Designing a minibinder against a Deinococcus spore coat protein U domain

The target was a spore coat protein U domain-containing protein from Deinococcus, possibly just one domain of it. Its binding site was a patch of strands and loops rich in tyrosine and tryptophan. Everything said here about structures and binding comes from computed predictions rather than measurements.

Target sequence: MRNIALLALTAVLGTASAVTTNTQTTPLKLKVDNVCVTAYSGFDGASRNYTWGTLDLGKINAVSSVTSSAQVLAVDCNYKTALTVIQPTSITLTNENGDTFSINNDVWSLSNPLSVQFREAGSYTPNWGYGPYQYYAWSADFKLGGPGTGYGSAWSIPGGSYTGNLEVKFEYNE

Starting binder, 81 residues: GLEELIKLMLNNEESDKKYIEEQINKELADLEDKTERAMYFKLQDIVKMSENPEESGVTLEQVRKMLRDLAEDYEEWKAEQ

The predicted pose of the binder on its target:
């Protein structure tokens, strides 16, 4: 049996006033550029490189190794903004005598025993009181030394205290 | 978990921060979900901002607001799991 629904025609029983409504339309244009800022901005929009401190990779010698992982990038972007991280090819460390060596951005292997790899270690869309935005966390995973041709990576590295800088860059479409 | 760490930050700002950072790193080691991991990283960011207010420029009021907002995000995320 077909239900003949009166198509939800709710009769308005009130008396309508005779009102004329006219409309004038003005088109609007607005550009909202995307923005990404490093380290929590303090809500003033400034990028900050506040200190995660010195990343201490520890101590190695020719017969030992270290693995470690640390956050090296935290970025807030406006909603739905995708981030491209520009990874360094290598990191150069220098000791007190001017000796240098490099940690290469490649998979650890017998031919690359001083390795770093970068990854997006976490991301989500926070919905804090002012609405959603986008967060990205990137980590660097170090593997320094390990089994090779019977030796760790440090056989060819002069002893000393090594320092350097890790620079991670990012870009996004405005 | 993250709820307890946020409560510690909200209730005691000074002596617990080192412990909170250590627990964040310990718990992150076993996490796979990118969303959950990111909320732990956000807590770590808040802790670091609170430790260096002259560098970060954040006020105590801002830190507490961020902690409450993060707790809300985590509760909503958990409810969806």
């Amino acid at each position: 049996m077909r239900n003949i629904a009166l198509l939800a025609l709710t009769a308005v029983l009130g008396t309508a006033s005779a009102v004329t409504t006219n409309t004038q339309t003005t088109p609007l244009k607005l550009k909202v550029d995307n923005v990404c800022v490093t380290a929590y901005s303090g809500f003033d929009g400034a990028s900050r490189n506040y200190t995660w401190g010195t990343l201490d990779l520890g101590k190695i010698n020719a017969v030992s190794s270290v693995t470690s992982s640390a956050q090296v990038l935290a970025v807030d972007c406006n909603y739905k903004t995708a981030l491209t991280v520009i990874q360094p090819t290598s990191i150069t460390l220098t000791n007190e005598n001017g000796d240098t060596f490099s940690i290469n951005n490649d998979v650890w292997s017998l031919s690359n025993p001083l390795s770093v790899q970068f990854r997006e270690a976490g991301s989500y869309t926070p919905n804090w009181g002012y609405g959603p935005y986008q967060y990205y966390a990137w980590s660097a995973d170090f593997k320094l030394g390990g089994p090779g041709t019977g030796y760790g990576s440090a056989w060819s590295i002069p002893g000393g205290s090594y320092t350097g800088n890790l620079e991670v860059k990012f870009e996004y479409n405005e | 978990g993250l709820e307890e760490l946020i409560k510690l930050m909200l209730n005691n700002e000074e002596s617990d921060k080192k412990y909170i950072e250590e627990q964040i790193n310990k718990e992150l080691a076993d996490l796979e979900d990118k969303t959950e991991r990111a909320m732990y990283f956000k807590l770590q960011d808040i802790v670091k901002m609170s430790e260096n207010p002259e560098e970060s420029g954040v006020t105590l009021e801002q830190v507490r607001k961020m902690l409450r907002d993060l707790a809300e995000d985590y509760e909503e995320w958990k409810a969806e799991q």

The starting binder laid helix 3 across target Ala121 to Tyr124 and Tyr135, while helix 4 met the loop carrying target Trp128. Each trial edited the best design so far and was compared with it.

1. The binder received p.Lys34Ala and p.Gln62Met, and the predicted outcome for binding was a decline. In helix 3, Lys34 had formed a salt bridge with target Glu120 and a backbone hydrogen bond with target Ser123, and alanine kept neither. In helix 4, Met62 reached target Phe43, where glutamine had had no lasting partner. That hydrophobic contact probably did not repay the polar losses, and the starting design stayed.

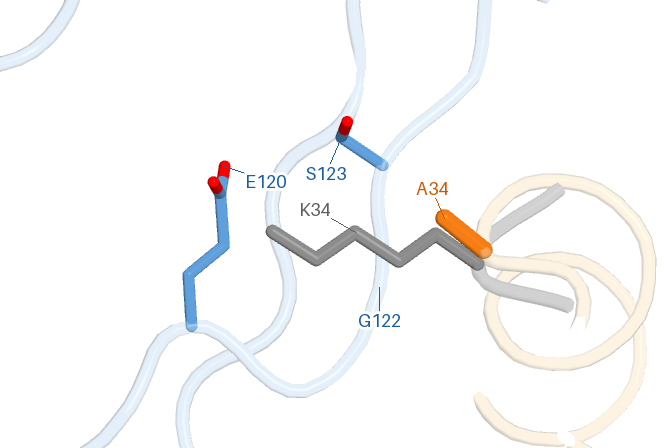
The p.Lys34Ala edit near target Glu120, Gly122 and Ser123, with the old side chain gray, the new one orange and target residues blue. The close-ups each come from a single predicted structure, whose polar contacts are dashed; only those that persist from model to model count as bonds in the text.

2. The binder was altered by p.Thr35Ala and p.Lys42Val, both in helix 3, and its modelled grip tightened. Thr35 had rested against target Tyr124, whereas Ala35 made a backbone hydrogen bond with target Ser123. Val42 gave up lysine's salt bridge to target Asp76 and hydrogen bond to Tyr133 but stayed against target Trp128 and Tyr135. Binder Asp45 and Gln62 gained hydrogen bonds to target Tyr40 and Asp44, respectively, although binder Phe41 lost target Tyr135. Smaller side chains may have let the helix settle better on this aromatic surface. Both edits were carried forward.

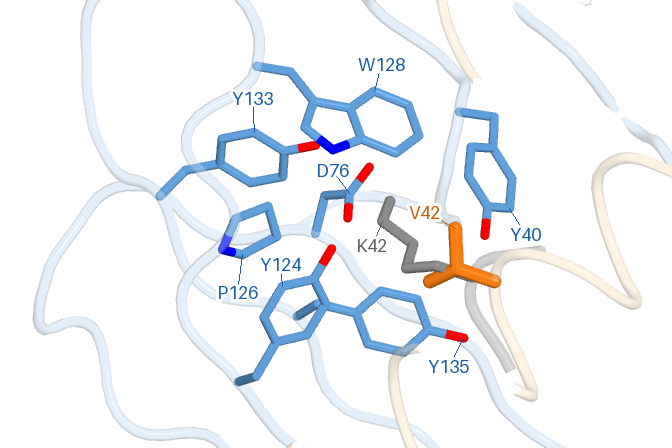
The p.Lys42Val edit among target Asp76, Trp128, Tyr133 and Tyr135.

3. Once p.Lys34Asp and p.Lys48Pro were introduced, the predicted interaction weakened sharply. Asp34 kept the backbone bond to target Ser123, by then Lys34's only steady contact. Pro48 lost lysine's light touch on target Tyr50 and Trp52, while binder Ala35 and Met66 picked up target Tyr124 and Tyr40. Proline may have distorted helix 3, or aspartate may have been repelled by target Glu120. Neither was kept.

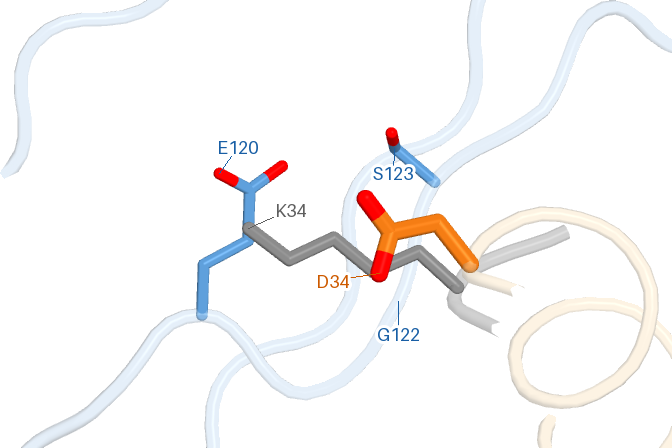
The p.Lys34Asp edit beside target Glu120, Gly122 and Ser123.

4. In the models, p.Asp69Asn with p.Asp73Tyr appeared to compromise binding severely. In helix 4, Asp69 had lain against target Trp128, while Asp73 had hydrogen bonded to target Tyr124, Trp128 and the Asn127 backbone. The variant could not be placed reliably, so its contacts were unknown, and it was dropped. A compact carboxylate can accept several hydrogen bonds at once, which tyrosine probably could not reproduce.

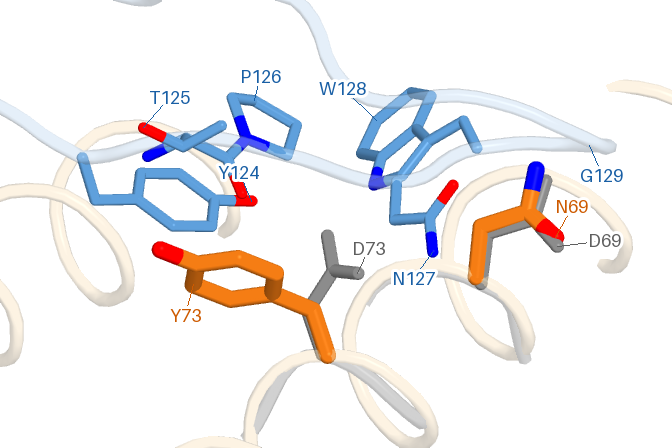
The p.Asp73Tyr and p.Asp69Asn edits, laid onto the earlier design's pose, near target Tyr124, Asn127 and Trp128.

5. Applying p.Met39Trp and p.Asp69Val yielded a binder predicted to be much looser. Met39 in helix 3 had leaned on target Tyr124, and Asp69 on target Trp128, but no dependable arrangement emerged for the variant. The rigid indole may have been too large for a space that suited flexible methionine, and valine is also a poorer helix former than most nonpolar residues. Both edits were discarded.

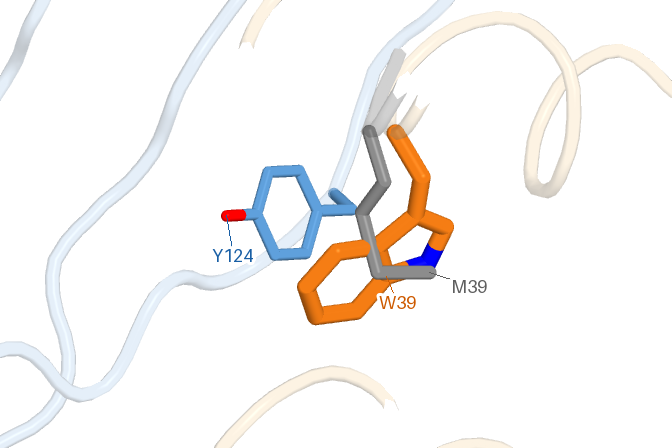
The p.Met39Trp edit, laid onto the earlier design's pose, beside target Tyr124.

6. With p.Ala38Asn and p.Val42Tyr, the binder's computed hold loosened greatly. Ala38 in helix 3 had nestled against target Gly122, Ser123, Tyr124 and Tyr135, with Val42 one turn along against target Trp128 and Tyr135. The new contacts were too uncertain to read. Both edits added bulk to a closely fitted face, so crowding was a plausible cause, and neither was retained.

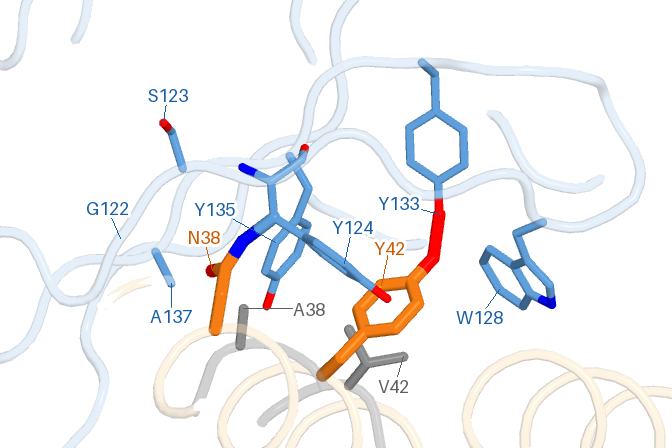
The p.Ala38Asn and p.Val42Tyr edits among target Gly122, Tyr124, Trp128 and Tyr135.

7. The edits p.Ile46Leu and p.Asp73Ile were made, and the outcome was a steep decline in predicted binding. Ile46 in helix 3 had only grazed target Trp128, whereas Asp73 had hydrogen bonded to target Tyr124, Asn127 and Trp128. An isoleucine side chain cannot make those bonds, so position 73 was the likelier cause, though there was no trustworthy complex to confirm it. The pair was set aside.

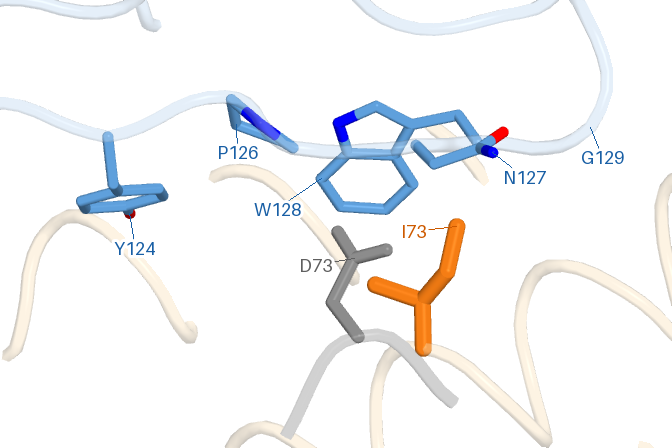
The p.Asp73Ile edit near target Tyr124, Pro126, Asn127 and Trp128.

8. The binder was altered by p.Gly57Phe and p.Leu70Ala, and its expected grip loosened markedly. Gly57, in a loop, had just brushed target Arg48, as Leu70 in helix 4 had target Tyr124 and Trp128. Such slight contacts did not explain the result, and the variant's placement was unresolved. The binder's own fold may have needed glycine's flexibility or leucine's bulk. Both original residues stayed.

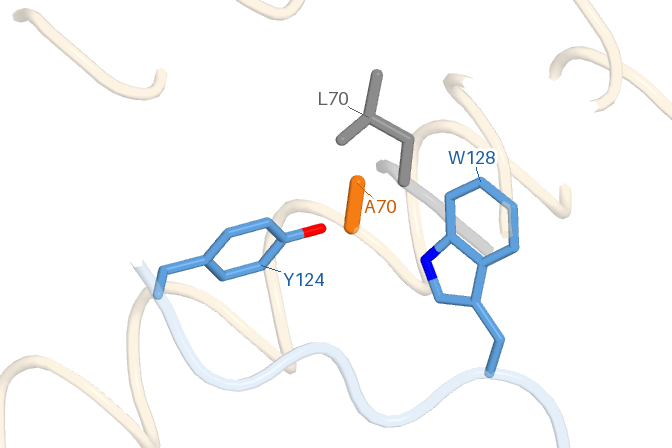
The p.Leu70Ala edit, laid onto the earlier design's pose, near target Tyr124 and Trp128.

9. Once p.Met66Trp and p.Asp73Phe were introduced into helix 4, the modelled interaction became far weaker. Met66 had sat against target Trp128, one of Asp73's hydrogen bond partners. No convincing bound position emerged, and the edits were abandoned. Phenylalanine could not supply aspartate's bonds and tryptophan may have crowded the target loop, suggesting that an aromatic surface does not welcome extra rings everywhere.

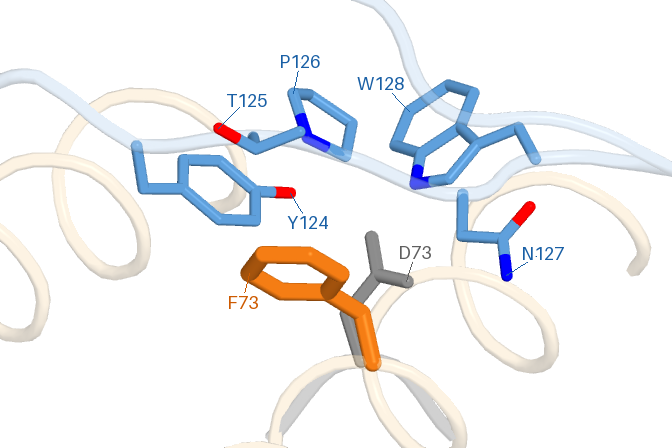
The p.Asp73Phe edit, laid onto the earlier design's pose, near target Tyr124, Asn127 and Trp128.

10. According to the predictions, p.Lys34Pro with p.Val42Phe appeared to compromise binding badly. Pro34 preserved the backbone bond to target Ser123, and Phe42 added target Phe43 to valine's partners, Trp128 and Tyr135. However, binder Asp45 lost its hydrogen bond and packing with target Tyr40, and binder Ser56 lost its backbone bond to target Arg48. The larger ring may have displaced neighbouring contacts, although proline could also have contributed. Neither edit was kept.

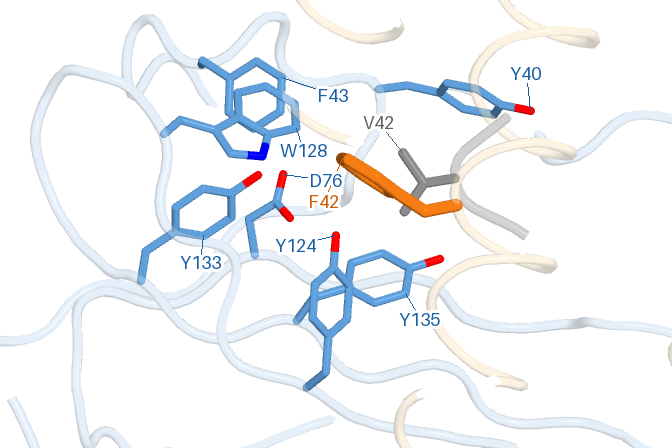
The p.Val42Phe edit among target Tyr40, Phe43, Trp128 and Tyr135.

11. Applying p.Lys48Arg and p.Asp69Glu yielded a binder predicted to be about equivalent to the best design so far. Lys48 had skimmed target Tyr50 and Trp52, and arginine skimmed only Tyr50. Glu69 lay against target Trp128 as aspartate had. Both edits conserved charge and found no new partner, which fitted the outcome, and they were not carried forward.

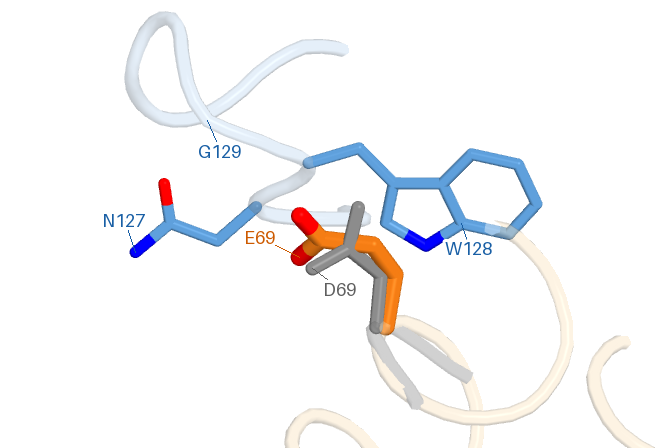
The p.Asp69Glu edit beside target Asn127, Trp128 and Gly129.

12. With p.Met39Trp and p.Ile46Met, the binder's predicted hold loosened drastically. Met39 had rested on target Tyr124 and Ile46 had lightly met target Trp128, but their replacements could not be located with any certainty. Tryptophan at 39 had now fared poorly with two different companions, which suggested a size limit without isolating it. Both edits were dropped.

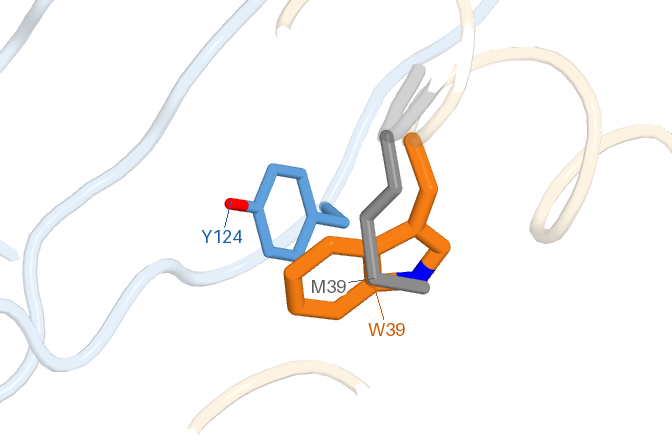
The p.Met39Trp edit next to target Tyr124, overlaid on the earlier design's pose.

13. The binder received p.Lys34Gln and p.Asp69Tyr, and the computed outcome for binding was an improvement. Gln34 kept the backbone bond to target Ser123 and added a hydrogen bond to the target Gly122 backbone, a natural role for an amide. Asp69 had touched only target Trp128, whereas Tyr69 spread across target Phe43, Trp128 and Gly129, a patch that probably suited a ring better than a charge. Binder Lys65 gained packing with target Phe43 and a salt bridge with target Asp44, while binder Ser56 and Gln62 lost their bonds to target Arg48 and Asp44. Either edit could have driven the gain, and both were carried forward.

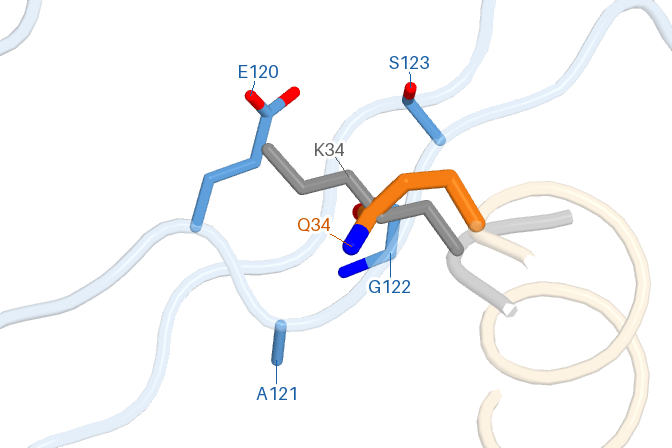
The p.Lys34Gln edit beside target Glu120, Ala121, Gly122 and Ser123.

14. Helix 3 was altered by p.Ala35Tyr and p.Gln44Phe, and the modelled grip became much looser. Ala35 had bonded backbone to backbone with target Ser123, while Gln44 had scarcely reached target Gln71. Tyrosine may have blocked that close approach of the two backbones, but the variant's position was too doubtful to tell. The edits were discarded.

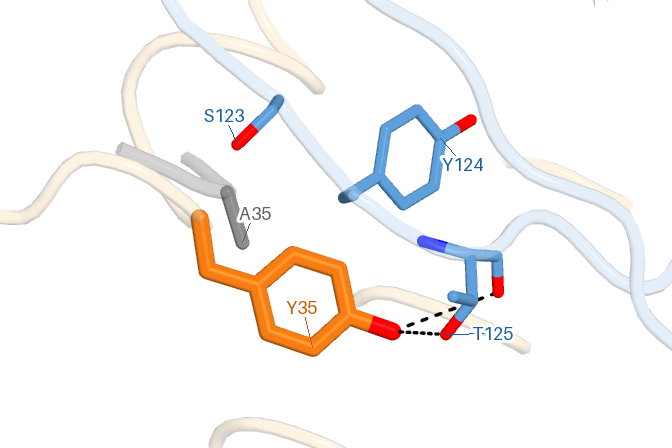
The p.Ala35Tyr edit beside target Ser123, Tyr124 and Thr125.

15. Once p.Arg37Ser and p.Leu70Tyr were introduced, the predicted interaction weakened greatly. Arg37 in helix 3 had hydrogen bonded to the target Ala121 backbone despite the nearby positive charge of target Arg119, and Leu70 had made only glancing contact with target Tyr124 and Trp128. No reliable complex emerged. Serine was probably too short to keep the bond, and tyrosine may have disturbed the binder's own packing. Neither was retained.

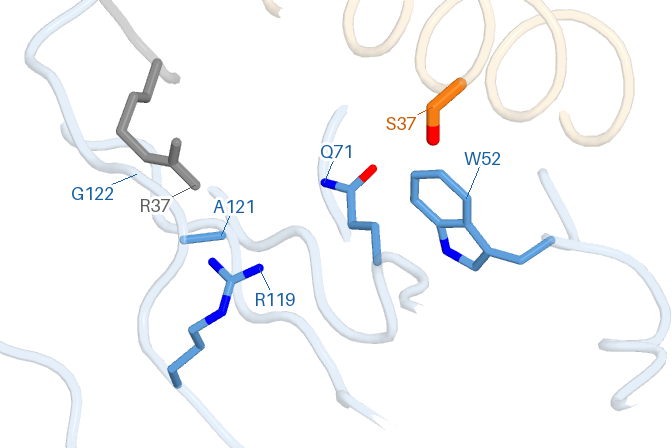
The p.Arg37Ser edit, laid onto the earlier design's pose, near target Arg119, Ala121 and Gly122.

The overall best was the design from trial 13, carrying p.Lys34Gln, p.Thr35Ala, p.Lys42Val and p.Asp69Tyr. It was predicted to bind far better than the start, with a confidently modelled interface.

Final binder: GLEELIKLMLNNEESDKKYIEEQINKELADLEDQAERAMYFVLQDIVKMSENPEESGVTLEQVRKMLRYLAEDYEEWKAEQ

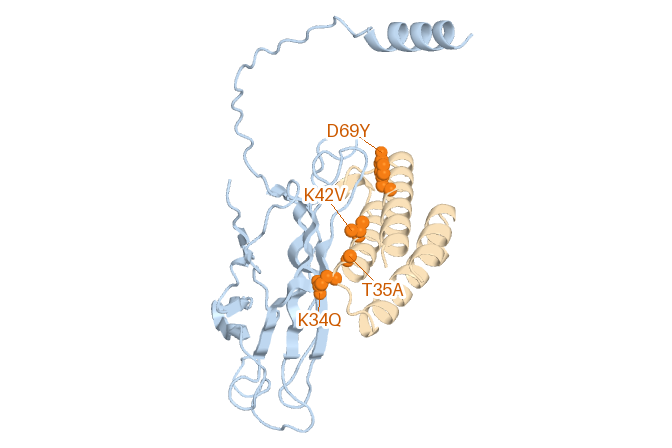
The whole final complex, with the target pale blue, the binder pale orange and side chains that differ from the start as orange spheres.

On binder helix 3, the predictions favored small side chains at 35, 38 and 42, close against target Gly122 to Tyr124, Trp128 and Tyr135. Around them, binder Gln34 and Arg37 offered long polar side chains to the target backbone, Met39 and Phe41 supplied hydrophobic packing, and Asp45 hydrogen bonded to target Tyr40 and Tyr135. On helix 4, they favored Tyr69 and Met66 against target Phe43 and Trp128, Lys65 opposite target Asp44, and Asp73 accepting hydrogen bonds from target Tyr124, Asn127 and Trp128.

Because edits came in pairs, the cautions are inferences. The predictions argued against aromatic rings at binder positions 35, 39 and 42, extra bulk at 38, aromatic or hydrophobic replacements for Asp73, proline in helix 3, and replacing Arg37 or Leu70.